Side-chain edits to a nanobody against a bacterial glutaredoxin domain-containing protein

The site on this bacterial glutaredoxin domain-containing protein is made largely of loops and mixes nonpolar side chains with polar groups. A binder must cover the former while replacing the hydrogen bonds it takes away from water. All structures and binding changes here are computed by a model rather than measured.

Target: MNIKIFTAPHCVYCRMTKRFLDMHKVRYEEINVMESKKGYEEMVKKSHQSGVPVVEVGEHIFVGFHTTELAKALGINRSLVEKIKAKIKRKHKD

Starting nanobody: QVQLVESGGGLVQAGDSLRLSCAASGLTSRIYSIGWFRQAPGREREFVASILLAESKTYGTDSVKGRFAISRDNAKNTMYLQMNSLKPEDTAVYYCAALVPRDGIWFLFYWGQGTQVTVSS

Predicted starting complex, target first:
Amino acid sequence: MNIKIFTAPHCVYCRMTKRFLDMHKVRYEEINVMESKKGYEEMVKKSHQSGVPVVEVGEHIFVGFHTTELAKALGINRSLVEKIKAKIKRKHKD
Amino acid sequence: QVQLVESGGGLVQAGDSLRLSCAASGLTSRIYSIGWFRQAPGREREFVASILLAESKTYGTDSVKGRFAISRDNAKNTMYLQMNSLKPEDTAVYYCAALVPRDGIWFLFYWGQGTQVTVSS
């Protein structure tokens, strides 16, 4: 399964999304759109908007920190997702 | 709804200094981070320097460290890139970019149109 996350430096929602993927042991390619013009253009073309994070799972595009929909696409247990989402939000200021 | 306009580019000689400006308009109080990027002909856009506005914390790529400084003057809608000891390899179009939070779940990018810096030897 091809998984990409489009990110930027200092993006707290990008960090929260990566932490969600990491906690579920999901492998992904990270594309820093502030360091790659091609990466930025790819993100805009695929998501039809210019914000981060954007997660591509196969043919599906998720814009923003949306763990419930992302978990559904990844086949991850929903009750566990809600526990992890709450934990991630409490720690995002660190 | 944040608009960014770069200025201050031009043709200079190696060793010269130049100060770039990034003027922001629109919902500028919501800017989380602002940075400078550059793109030389035939190359990918690369990070130069950035600032987290709330913390006034700055970052810079190694190739410009000690030579370039990002700052914000009392003109609260303008950010600067001070470029000292310029080299021909600094020749590029320089872009500013801003990250603005939306809906508590994502950041929007806003890019300027760029300003040309050419450093001759």

Residues are numbered sequentially along each chain, not by an antibody scheme. Edits are always to the binder, and each step is made on and compared with the reference, the best design so far. The first reference is the starting nanobody, which the model cannot place reliably on the target.

Step 1. The binder with L99F is predicted to match the reference. This CDR3 edit exchanges a branched side chain for an aromatic ring, but the binding mode stays unresolved, so there are no contacts to compare. L99 is retained.

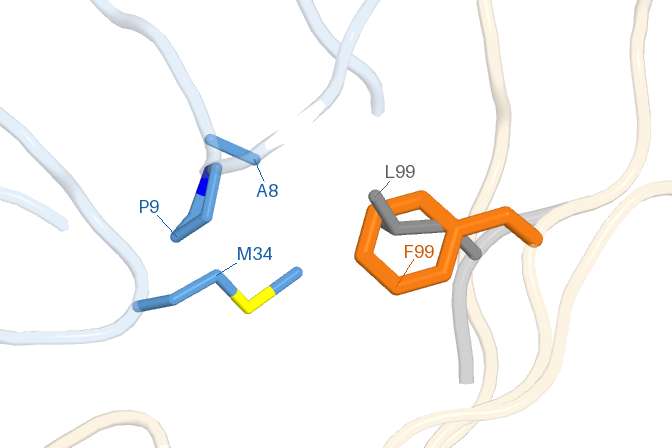
L99F near target A8, P9 and M34, with the old side chain gray, the new one orange and target residues blue. Each close-up shows one of several predicted models, with close polar atoms joined by dashes; the text counts only contacts that most of the models share.

Step 2. I105F and L108R, both in CDR3, give a binder predicted to bind far more strongly. A defined complex emerges: F105 rests against target Y13, F65 and H66 and forms a backbone-to-backbone hydrogen bond with F65, while R108 only grazes target S50. A ring plausibly suits this aromatic patch, but neither edit can be credited alone. Both enter the reference.

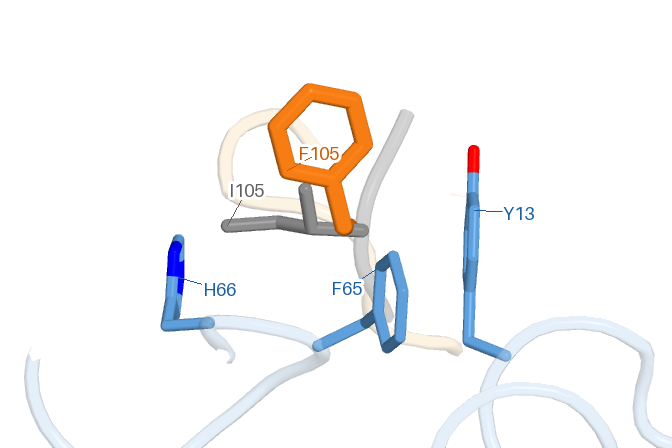
I105F with target Y13, F65 and H66.

Step 3. With L52S in CDR2, predicted binding holds about steady. The leucine only brushes target H10, and the serine has no lasting contact. Elsewhere, binder E55 gains a salt bridge to target R15 and binder F105 leaves target H66, changes that may offset each other. The reference keeps L52.

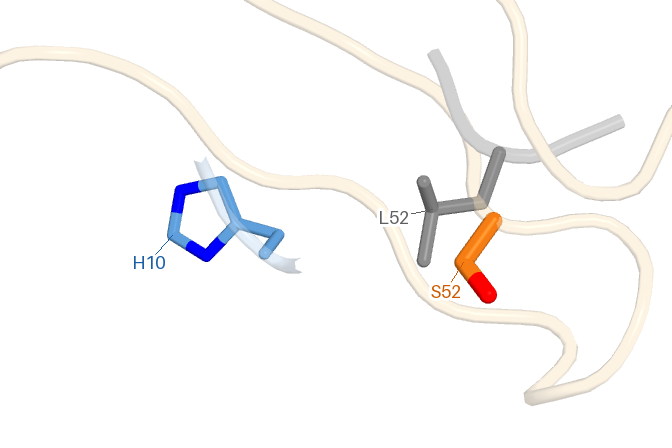
L52S beside target H10.

Step 4. For Y59T in CDR2 with F107I in CDR3, predicted binding deteriorates sharply. In the reference, Y59 lies against target H10, and F107 covers target C11, V12 and Y13 while its backbone bonds to that of target V52. The variant has no reliable placement. Smaller, branched side chains probably cover these surfaces less well than rings, though the two effects cannot be separated. Neither edit is kept.

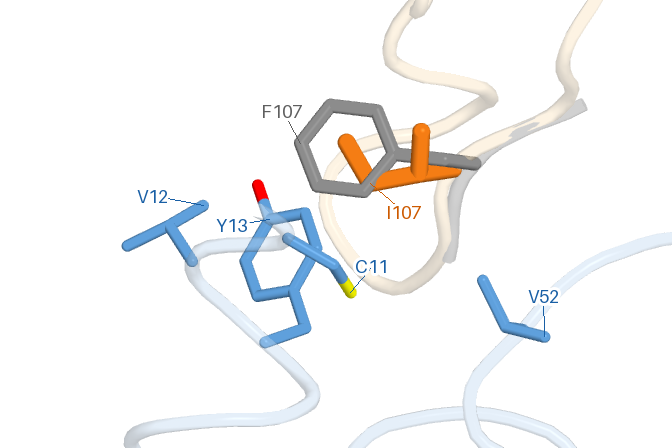
F107I with target C11, V12, Y13 and V52.

Step 5. Should the binder carry Y32T in CDR1 and Y59N, its affinity is expected to fall steeply. The tyrosines sit against target V12 and H10, respectively, and without them the model finds no dependable complex. Short polar side chains probably lack the reach and surface to take their place. Both edits are dropped.

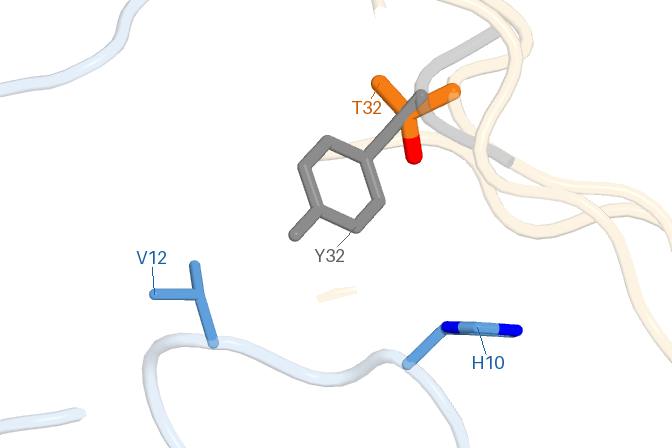
Y32T near target H10 and V12.

Step 6. The computed result for Y32H, L52F and L99P is much poorer binding. The binding mode becomes uncertain, so Y32 on target V12, L52 at the edge of target H10, and L99 on target C11 and M34 have no clear counterparts. Proline could distort CDR3 as well as remove nonpolar surface, but any of the edits may be responsible. The reference stands.

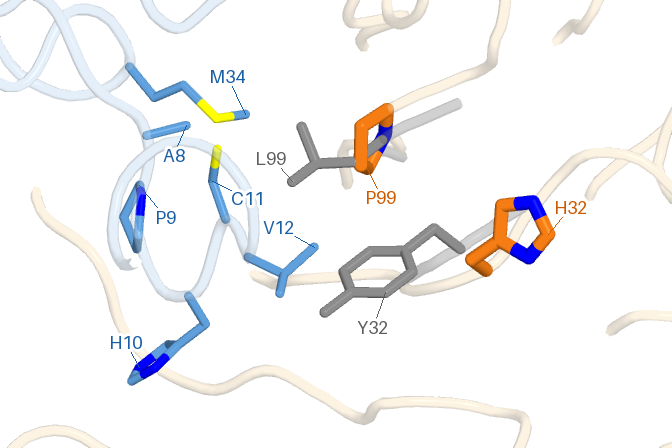
L99P and Y32H laid onto the earlier design's pose, with target A8, P9, H10, C11, V12 and M34.

Step 7. The binder with Y32I, L52F and Y59F is predicted to underperform the reference by a wide margin. All the new side chains are hydrophobic, yet no trustworthy arrangement replaces the old contacts with target H10 and V12. Nonpolar character alone appears insufficient here, and shape or the tyrosine hydroxyls may matter. The edits are discarded.

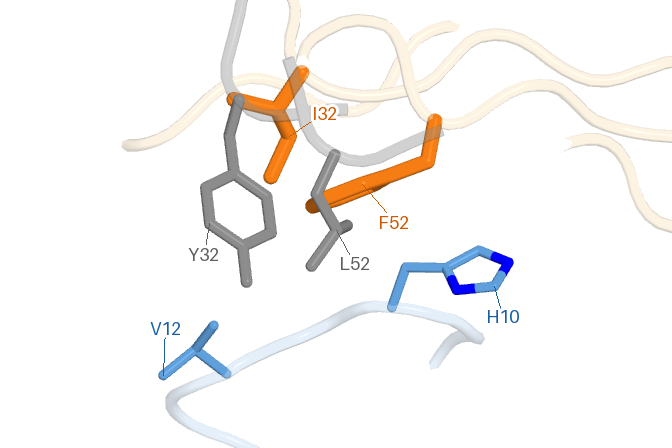
Y32I and L52F near target H10 and V12.

Step 8. P101D in CDR3 gives a binder predicted to bind more strongly. The proline has no stable target contact, whereas the aspartate hydrogen-bonds to target Y13, a natural partner for a carboxylate. Binder G104 loses its backbone bond to target H66, binder F105 leaves target Y13, and binder W106 leaves target V63. The new bond, perhaps helped by a freer loop, seems to outweigh these losses. D101 joins the reference.

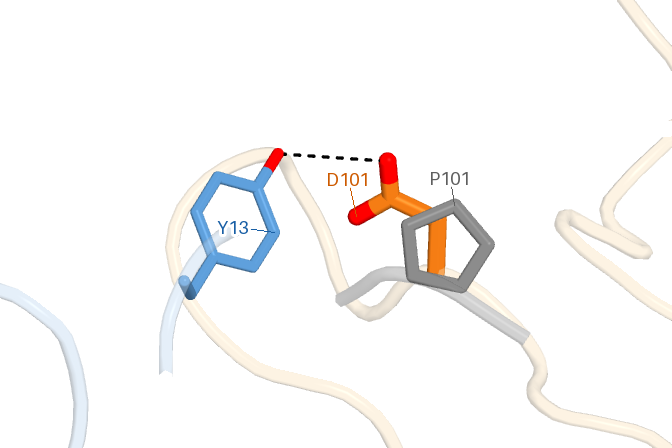
P101D with target Y13.

Step 9. With L52S and K57T, both in CDR2, modelled binding weakens greatly. Position 52 gives up its marginal touch on target H10, and neither lysine nor threonine at 57 holds a contact. Binder S50 and T58 gain hydrogen bonds to target H10, but framework F37 loses target P9 and E35, and framework F47 loses its backbone bond to target E35. Since L52S was neutral in an earlier background, the cost may come from a context-dependent shift in how the framework sits. The pair is not adopted.

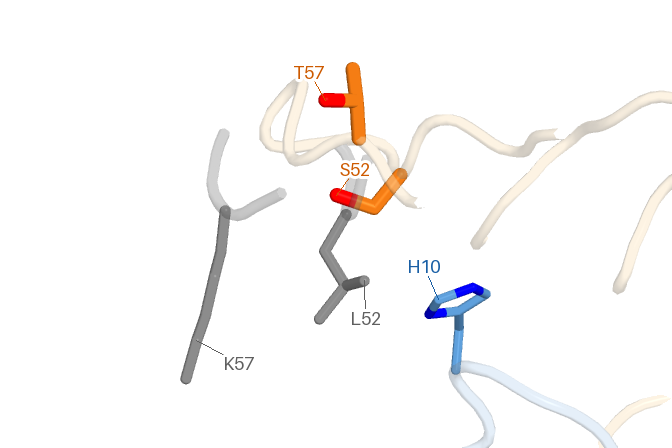
L52S and K57T near target H10.

Step 10. For Y32F, predicted binding deteriorates markedly. Only a hydroxyl is removed, yet the ring leaves target V12 and merely skims target H10. Binder F47 loses target P9 and its bond to target E35, and binder L99 loses target C11, while binder W106 gains target G64. The hydroxyl may help position the ring, although it shows no hydrogen bond to the target. Y32 stays.

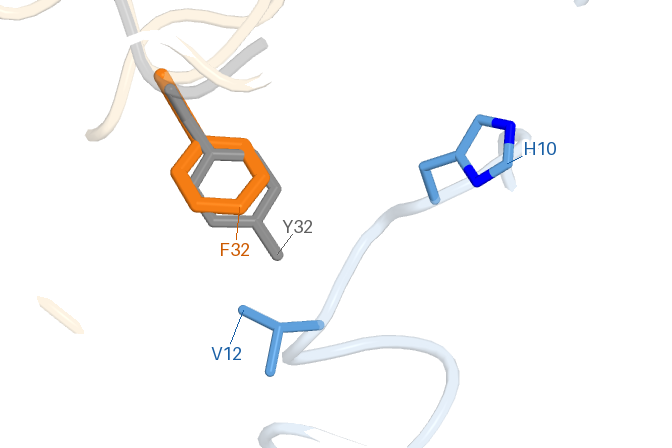
Y32F with target H10 and V12.

Step 11. Should the binder carry Y32F, F105K and F109Y, its computed affinity falls substantially. In the reference, F105 lies on target F65 and H66, and F109, also in CDR3, rests against target V33, M34 and Y40. The variant cannot be placed with confidence. Y32F is already costly alone, so the result says little about the added charge at 105 or hydroxyl at 109. None is kept.

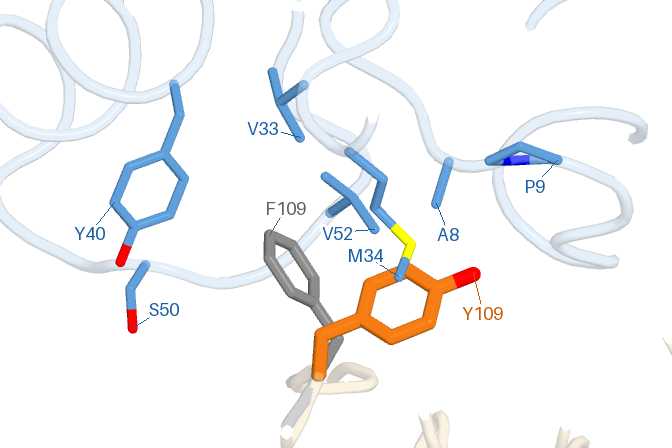
F109Y laid onto the earlier design's pose, with target A8, P9, V33, M34, Y40, S50 and V52.

Step 12. The prediction for Y32T, Y59H and D101Q is far poorer binding. The edits replace the side chains that meet target V12, H10 and Y13, respectively, and no well-defined complex remains. Glutamine can still hydrogen-bond but is longer than aspartate and uncharged; its share of the loss is unknown. The reference is unchanged.

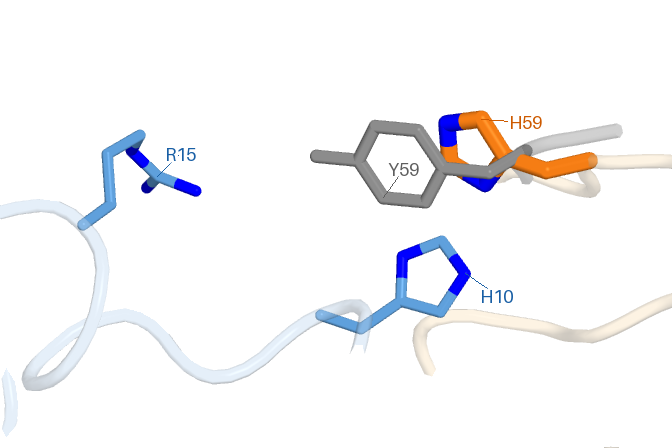
Y59H near target H10 and R15.

Step 13. The binder with K57T, R102Q and F105T is predicted to outbind the reference. Positions 57 and 102, the latter in CDR3, make no persistent contact before or after. T105 preserves both the backbone bond to target F65 and the contact with target F65 and H66, so a ring is not required there. Binder D101 now also nestles against target Y13. Closer seating of CDR3 or the removal of positive charge may help, but no edit is isolated. All three are carried forward.

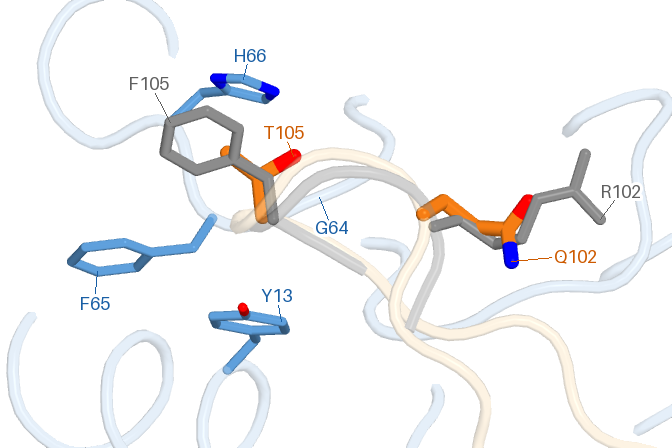
F105T and R102Q with target Y13, G64, F65 and H66.

Step 14. Y32R gives a binder predicted to bind far more weakly. The tyrosine's contact with target V12 disappears, and the arginine finds no steady partner. A flexible, charged side chain is probably a poor cover for valine, and new contacts from binder T105 and W106 to target G64 do not compensate. Y32 is retained.

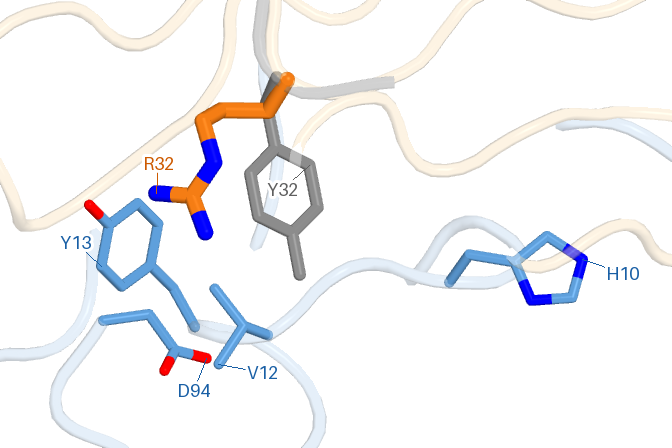
Y32R with target H10, V12, Y13 and D94.

Step 15. With F109G, predicted binding weakens severely. The ring that spans target V33, M34 and Y40 is gone, and glycine only just reaches target S50. Binder L99 gains target A8 and binder W106 gains target G64, but the hydrophobic patch presumably stays poorly filled, and glycine may also loosen the loop. F109 remains.

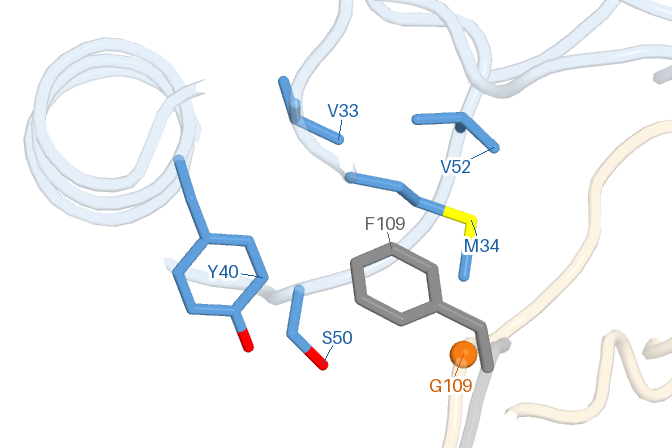
F109G with target V33, M34, Y40, S50 and V52.

Step 16. For Y32N with F107Y, modelled binding deteriorates heavily. Y107 keeps the phenylalanine's contacts with target C11, V12 and Y13 and the backbone bond to target V52. N32 trades contact with target V12 for a hydrogen bond to the backbone of target H10. Binder S50 also bonds to that histidine, while binder F37 leaves target E35. The other results at 32 make the lost tyrosine the likelier cause, though a cost from Y107 is not excluded. Neither edit is kept.

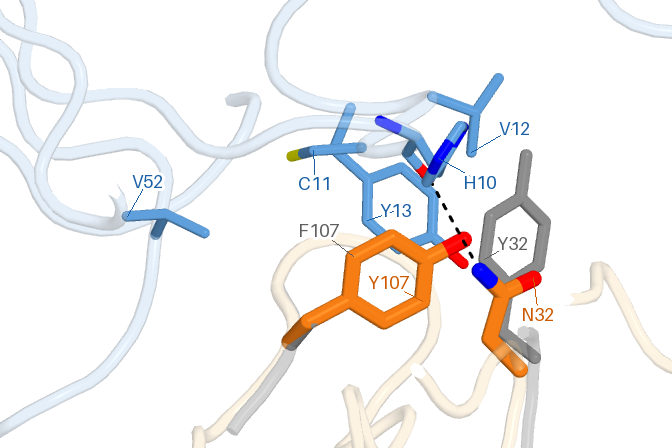
F107Y and Y32N with target H10, C11, V12, Y13 and V52.

The best design overall comes from step 13 and differs from the start by K57T, P101D, R102Q, I105T and L108R. It is predicted to bind far better than the start, with a confidently modelled interface.

Final nanobody: QVQLVESGGGLVQAGDSLRLSCAASGLTSRIYSIGWFRQAPGREREFVASILLAESTTYGTDSVKGRFAISRDNAKNTMYLQMNSLKPEDTAVYYCAALVDQDGTWFRFYWGQGTQVTVSS

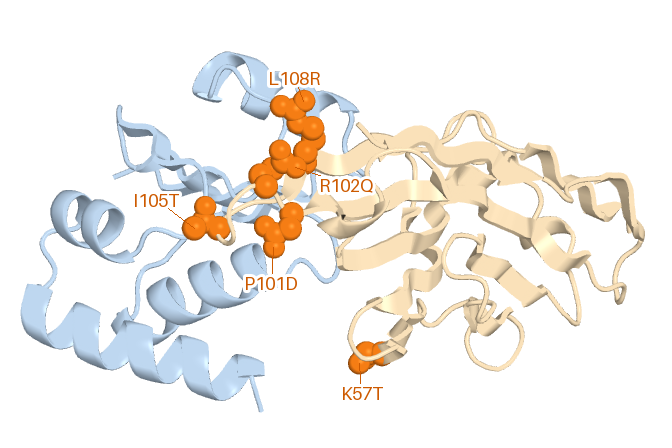
The final complex, with the target pale blue, the binder pale orange and side chains that differ from the start as orange spheres.

The predictions favor a binder that covers the target's P9 to Y13 stretch and the patch around target M34 with mostly aromatic side chains. Single edits give the clearest support to tyrosine at binder 32 against target V12, a large hydrophobic residue such as phenylalanine at binder 109 against target V33, M34 and Y40, and aspartate at binder 101 bonded to target Y13. Binder Y59 on target H10, L99 on target C11 and M34, and F107 across target C11 to Y13 also appear worth keeping, though that evidence comes from combined edits.

In the model, CDR3 is further held by backbone bonds from binder 105 and 107 to target F65 and V52, and threonine suffices at 105. The framework contributes too, with binder F37, F47 and W111 around target P9, H10, M34 and E35, and binder E44 bonded to the backbone of target K37. The predictions argue against replacing binder Y32, even with phenylalanine, against stripping the side chain from 109, and against accepting new hydrogen bonds to target H10 at the expense of framework contacts.